# Fitting a nanobody to a glycyltransferase, side chain by side chain

How does a binder cover a patch that is both greasy and charged? Our site, on the (2E)-enoyl-[ACP] glycyltransferase of Streptomyces coeruleorubidus, places methionine, tryptophan and prolines beside acids, lysines and exposed backbone. Burying the first group is favorable, while the second needs water or polar partners. Every structure and outcome here is a model's prediction, untested by experiment.

Here is the target: MTDEALLTQVLMPYKDHCKYLRSAVVTETDGRASARCEFEIPESCYIDDTGHLNSVEVNICYNQMMYYLVAKSVKEGLGTGFESWTLEDFWKHQLPDILIARFSSNFRRPVNPRVFSGEMEFRSVTRRAPAGGSPFVHADTAFRYWDADAGRCDGEATLAFVNVP

And here is the starting nanobody: QVQLVESGGGLVQAGGSLRLSCAASGFTDSIIIMAWFRRAPGKEREFVAAILVRSGKPFYTDSVKGRFTISRDHAKNTVSLQMNSLRPEDTAVYYCAAAKPPTLEEEEYNYWGQGTRVTVSA

The two are predicted to dock like this:
């Protein structure tokens, strides 16, 4: 079940017309957290309708899905590398300290942006505490989107969590 | 440990303007959102406006949209509420509040000022 209060809080920094994540279920398998999500984009936030999910929208939906997955994992004590976080830590770091270092997407078949599904999982999470530097967390993730009509997009993203506890 | 002190309340005629200020001190690093709530005579306290402290993104209850503006002064660690086109129904004690989660729900606000009275005469 979606944690509706948490979702509302995670999305509060977004402009109202750019809140695309509608539902999310977070699970953990073998210490790796994942999310299964539903999305709706009634209209593009920046360009006229292209008729398909575009690369900007893929990124926005990834951000929202990723923030929710991290926040829920912190709240429930899921996933390696988040054991020392509290939700107060997440709120403090959400915007300035969760960075996308690399992002790639493959558009296999156009996805209907009005209603579609997505999911992501953490593939590796590594905490590093360099001598003389602040600790950070490096995470590799994979994601995918699909619709009811065989639309498909997938990809990978690398995250850096800086200034972590 | 977080202390909030309101100022700027007073008596004003309908159609007039008033600016409220809220000074925050103490351990404010964990505060994500600051807000104004108000309590009219004989009514329960209600949400008026809020601001996300890092971004400055504002939120307003419908009855004040277009008339009230919430803002933050980074240098003074203060939040202000500029109230224009005031109406008699805006008469209330106005409270500054702060919360650690991003929220508009009164019960999640942990830090409260003592309130400042605003009276709008017909």

Numbering is sequential along each chain, with no antibody scheme. The target offers Q9, M12, E88, W91 and K92 from helices, and P13 through D16, L95 and P96 from loops. The nanobody meets them with its three binding loops, CDR1, CDR2 and CDR3. Every substitution is made in the binder, starting from the best design so far, which we call the baseline.

## Trial 1: L52M, R54V and K57R

Swapped into the baseline, the CDR2 substitutions L52M, R54V and K57R leave predicted binding about the same. Position 52 lets go of the target's M12 and P13, and position 54 of P96. Meanwhile, the new arginine keeps lysine's hydrogen bonds to the target backbone at M12 and Y14, adds P13, and rests against K15. Gains and losses may cancel, and the starting design stays.

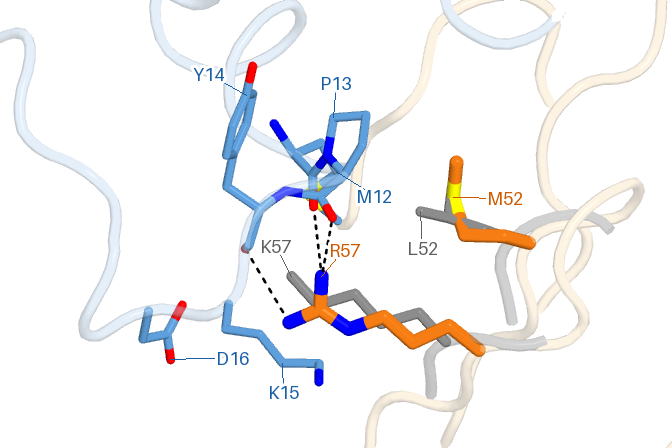
K57R and L52M beside target residues M12 through D16, with old side chains gray, new ones orange and target residues blue. In every panel, a dashed line is a polar contact in that particular model; the text goes by what most predictions agree on, which may be fewer bonds.

## Trial 2: K100R

If K100R is tested, it should come out level with the baseline. At this CDR3 position, both lysine and arginine lie against the target's E88 and form a salt bridge with it. One cation apparently serves as well as the other, so we keep lysine.

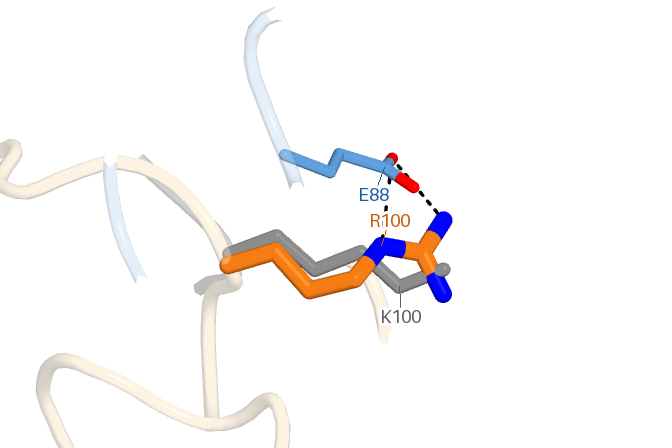
K100R next to the target's E88.

## Trial 3: I32A, R54H and P101E

With I32A, R54H and P101E, one in each loop, predicted affinity sinks far below the baseline. Binder residues I32 and P101 normally touch the target's W91, while R54 meets its P96. The variant cannot be placed reliably, so its contacts are unknown. Removing hydrocarbon and adding an acid beside tryptophan could be costly, but we cannot single out a cause. All three are dropped.

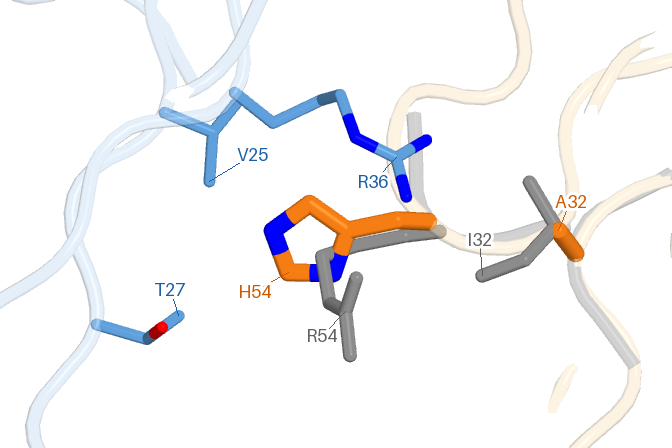
R54H and I32A, with the old binder laid onto the new pose, near target residues V25, T27 and R36.

## Trial 4: R54A, G56D and E106A

The binder bearing R54A, G56D and E106A is predicted to perform like the baseline, which stands. Alanine at 54 gives up the target's P96, suggesting that this contact is dispensable. Positions 56 in CDR2 and 106 in CDR3 have no lasting hold on the target before or after.

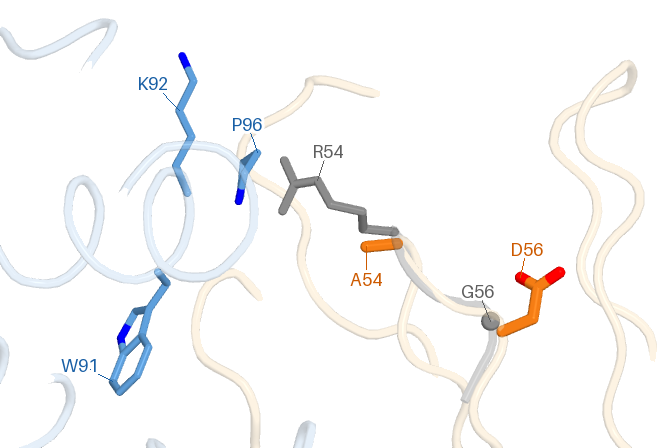
R54A and G56D, shown with the target's W91, K92 and P96.

## Trial 5: K57R

Bearing K57R alone, the binder is expected to bind more strongly. Lysine here bonds to the target backbone at M12 and Y14 but sits near the like charge of the target's K19. Arginine keeps those bonds, avoids that close approach and leans on K15. Its flat, hydrogen-donating guanidinium plausibly suits this loop, even though binder E108 loses its hydrogen bond to target Q9. In trial 1, the companion substitutions may have masked this benefit. K57R joins the baseline.

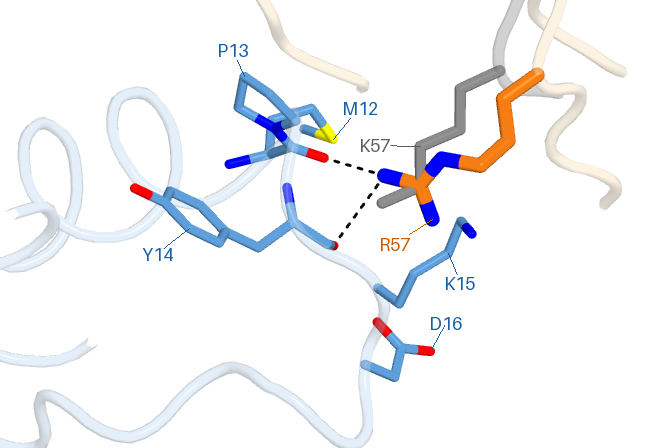
K57R alongside target residues M12 through D16.

## Trial 6: P102T

Introduced into CDR3, P102T severely compromises computed affinity. Proline here nestles against the target's Q9, M12 and W91; with threonine, no trustworthy bound arrangement emerges. Proline's ring offers a compact nonpolar surface and restrains the backbone, and either property might matter. We keep it.

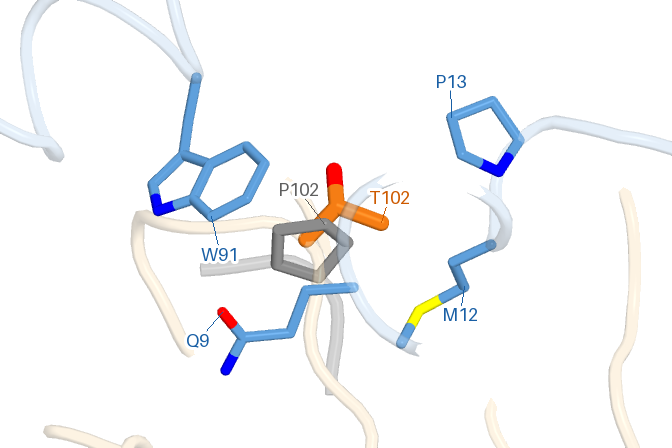
P102T with target residues Q9, M12, P13 and W91.

## Trial 7: P101A

Swapped in next door, P101A boosts predicted binding. Alanine touches the target's W91 just as proline does, and binder R54 picks up target L95. The local contacts do not explain the gain; perhaps releasing this ring lets CDR3 settle more comfortably. The baseline now carries K57R and P101A.

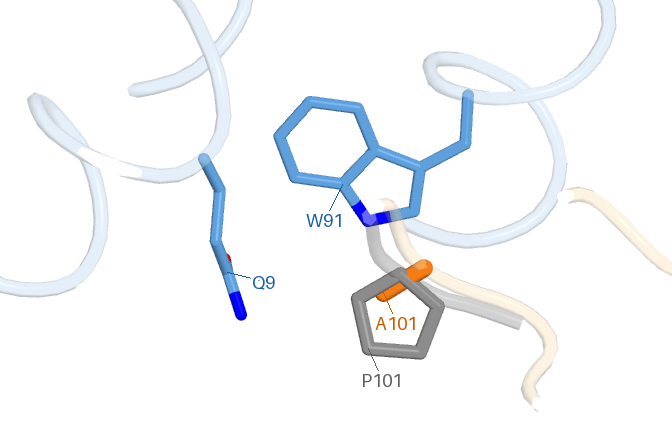
P101A beside the target's Q9 and W91.

## Trial 8: K100R

If K100R is tested on this new background, it should finish about even with the baseline. Arginine again reproduces lysine's packing and salt bridge with the target's E88 and finds no further partner. The baseline is unchanged.

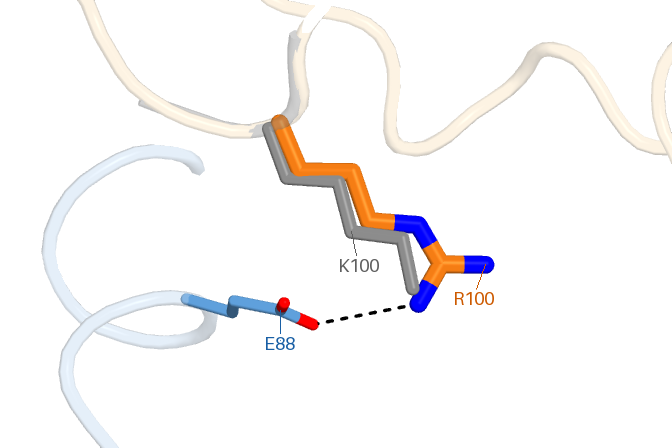
K100R and target residue E88.

## Trial 9: I32A

The I32A variant's modelled affinity falls below the baseline. Isoleucine in CDR1 lies against the target's W91, whereas alanine only grazes it. Binder R54 also shifts from target L95 and P96 to K92. The likely lesson is that reaching the indole from here takes a larger nonpolar side chain. Isoleucine stays.

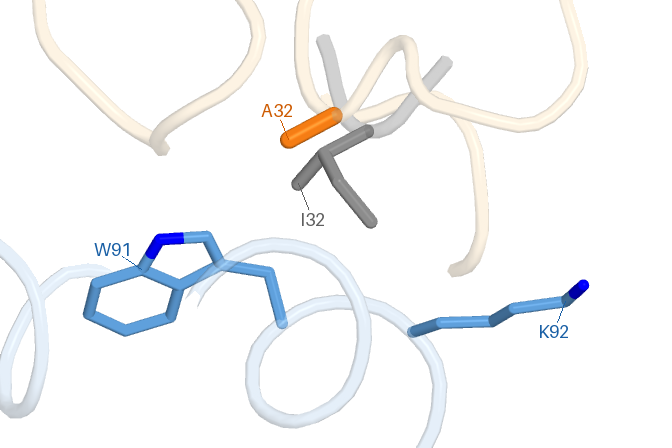
I32A near target residues W91 and K92.

## Trial 10: L104H

The binder bearing L104H in CDR3 is expected to match the baseline. Histidine takes over leucine's contact with the target's M12, so some polarity seems acceptable here. Among other shifts, binder R57 gains a salt bridge to target D16 while binder K100 loses its bridge to E88, possibly an even trade. We retain leucine.

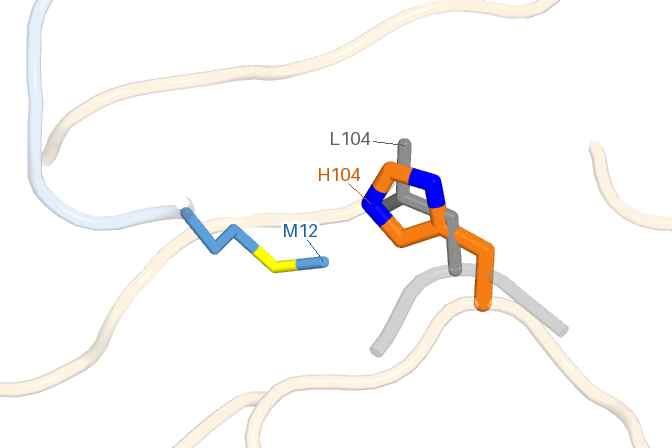
L104H beside the target's M12.

## Trial 11: K100S

Bearing K100S, the binder holds the target with about the same predicted strength. Serine still touches the target's E88 but cannot form the salt bridge, and binder I33 now meets target M12. Perhaps the bridge is worth little, as is common where water competes, or the new contact compensates. Serine is not carried forward.

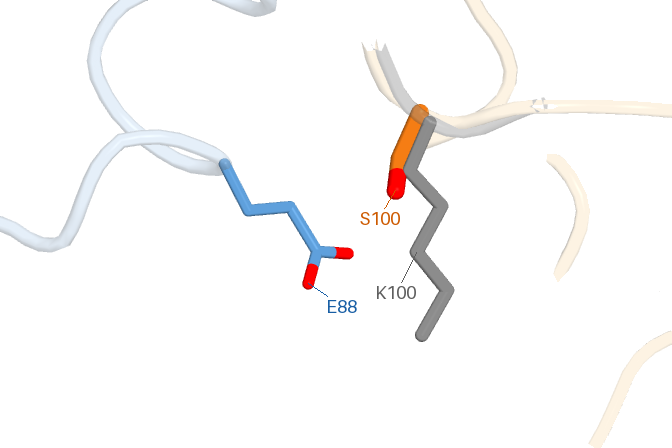
K100S next to target residue E88.

## Trial 12: P102Y

Introduced into the binder, P102Y gives a far lower predicted affinity. Yet tyrosine keeps the target's Q9, M12 and W91, adds P13, and makes a backbone hydrogen bond to Q9, while binder R54 loses target L95. These contacts hardly explain so large a drop. Together with threonine, the result suggests that proline's shape or rigidity is what counts, and proline remains.

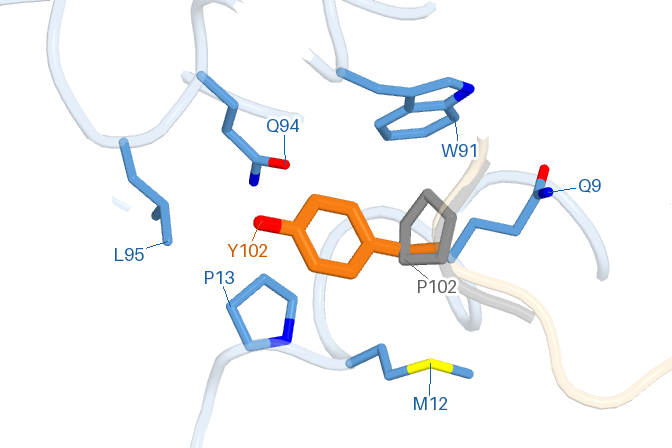
P102Y among target residues Q9, M12, P13, W91, Q94 and L95.

## Trial 13: D29S, S55G and K100R

Swapped in together, D29S, S55G and K100R do not appreciably alter computed binding. Position 29 in CDR1 only brushes the target's K92 either way, position 55 in CDR2 has no regular partner, and arginine preserves the bridge to target E88. New contacts elsewhere, including binder L52 on target M12, may be offset by R57 approaching the target's K19. The baseline holds.

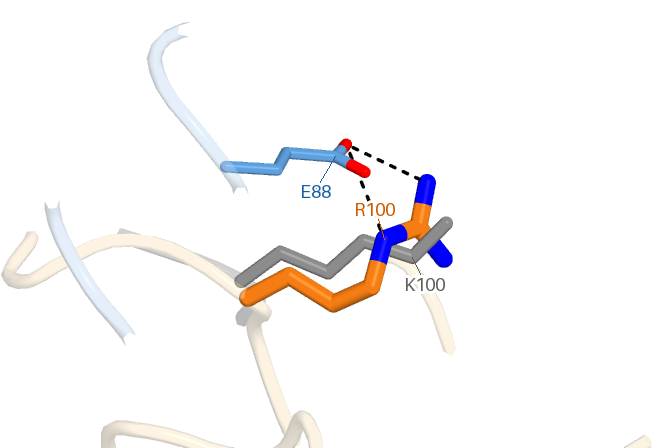
K100R shown with the target's E88.

## Trial 14: S55G, G56D and K100R

If S55G, G56D and K100R are tested together, they should come out slightly ahead of the baseline. Neither 55 nor 56 steadily engages the target, before or after, and position 100 keeps its bridge to E88. However, binder L52 gains target M12, and binder R57 gains a salt bridge to target D16. A subtle reshaping of CDR2 could be responsible, though no single substitution earns the credit. All three enter the baseline.

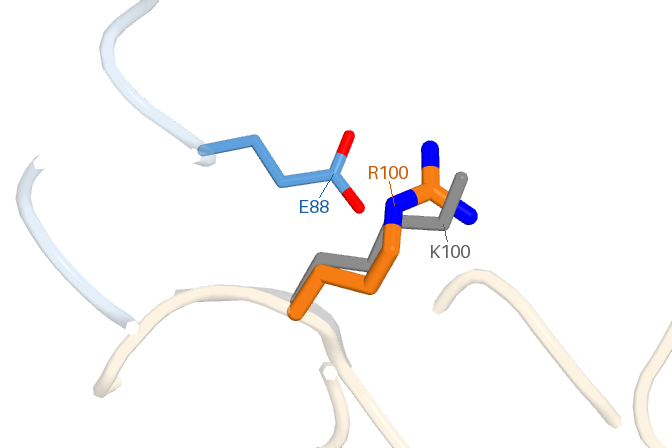
K100R beside target residue E88.

## Trial 15: R54Y, F59W and P102W

With R54Y, F59W and P102W, expected affinity drops far below the baseline. Beforehand, R54 covers the target's L95 and P96, F59 in CDR2 meets its M12, and P102 fits against its Q9, M12 and W91. Afterward, the binder's placement is too uncertain to interpret. Losing P102 is a reasonable suspect, given trials 6 and 12, but the other aromatics may contribute. None is kept.

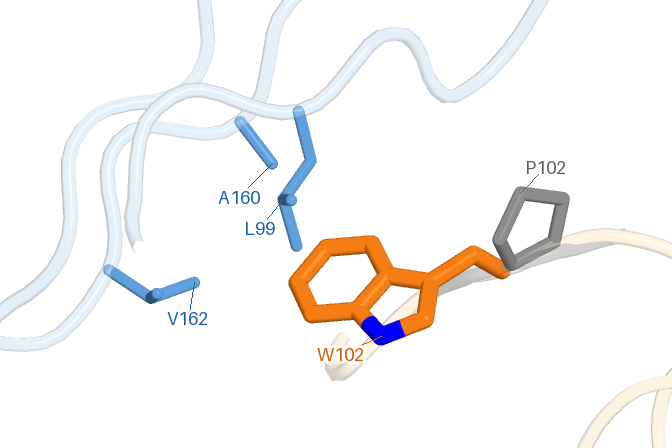
P102W, with the old binder laid onto the new pose, near target residues L99, A160 and V162.

## Trial 16: D56G

The binder bearing the reversal D56G is predicted to perform like the baseline. Neither residue holds the target, so aspartate seems unnecessary for the earlier small gain. Binder R57 loses its bonds to the target backbone at M12 and Y14 and its contact with K15, while binder P102 gains a backbone hydrogen bond to Q9. Why these balance is unclear. D56 stays.

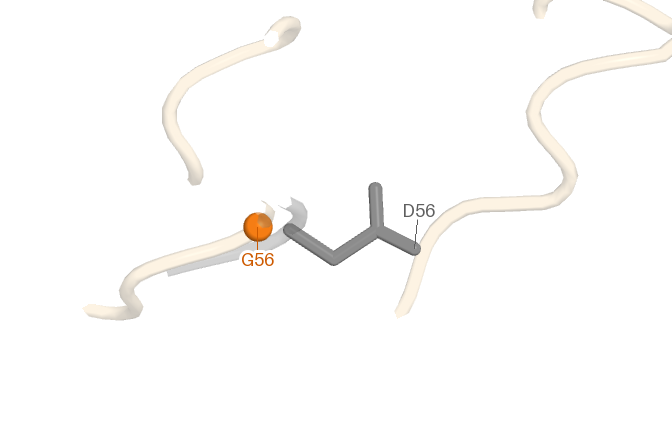
D56G, with no target residue close enough to be drawn.

## What this target wants

The best design is that of trial 14, carrying S55G, G56D, K57R, K100R and P101A. It is predicted to bind far better than the start, with moderate confidence in its modelled interface.

Here is its sequence: QVQLVESGGGLVQAGGSLRLSCAASGFTDSIIIMAWFRRAPGKEREFVAAILVRGDRPFYTDSVKGRFTISRDHAKNTVSLQMNSLRPEDTAVYYCAAARAPTLEEEEYNYWGQGTRVTVSA

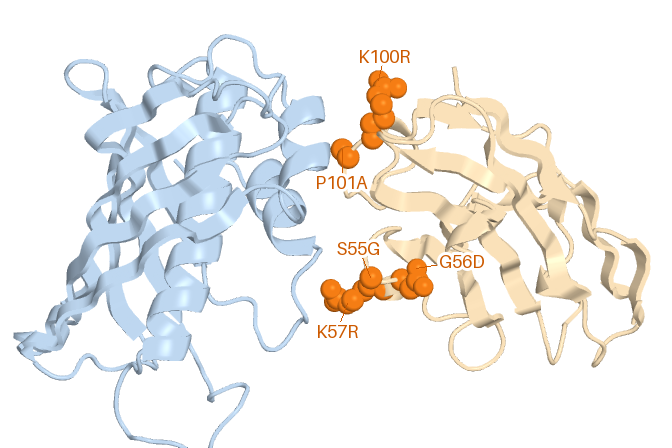
The whole final complex, with the target pale blue, the binder pale orange and side chains that differ from the start as orange spheres.

The predictions favor a nonpolar core over the target's M12 and W91. On the binder, that means proline at 102, alanine over proline at 101, and isoleucine over alanine at 32. Binder L52 and F59 also cover M12, though neither is varied alone. Beside this core, they favor arginine at 57, donating hydrogen bonds to the target backbone from M12 to Y14 and reaching toward D16.

Other binder positions look more forgiving: 100 accepts lysine, arginine or serine, 104 accepts histidine, and 56 takes glycine or aspartate. What the predictions discourage is trimming I32 to alanine and, above all, replacing P102, even with a side chain that touches more of the target.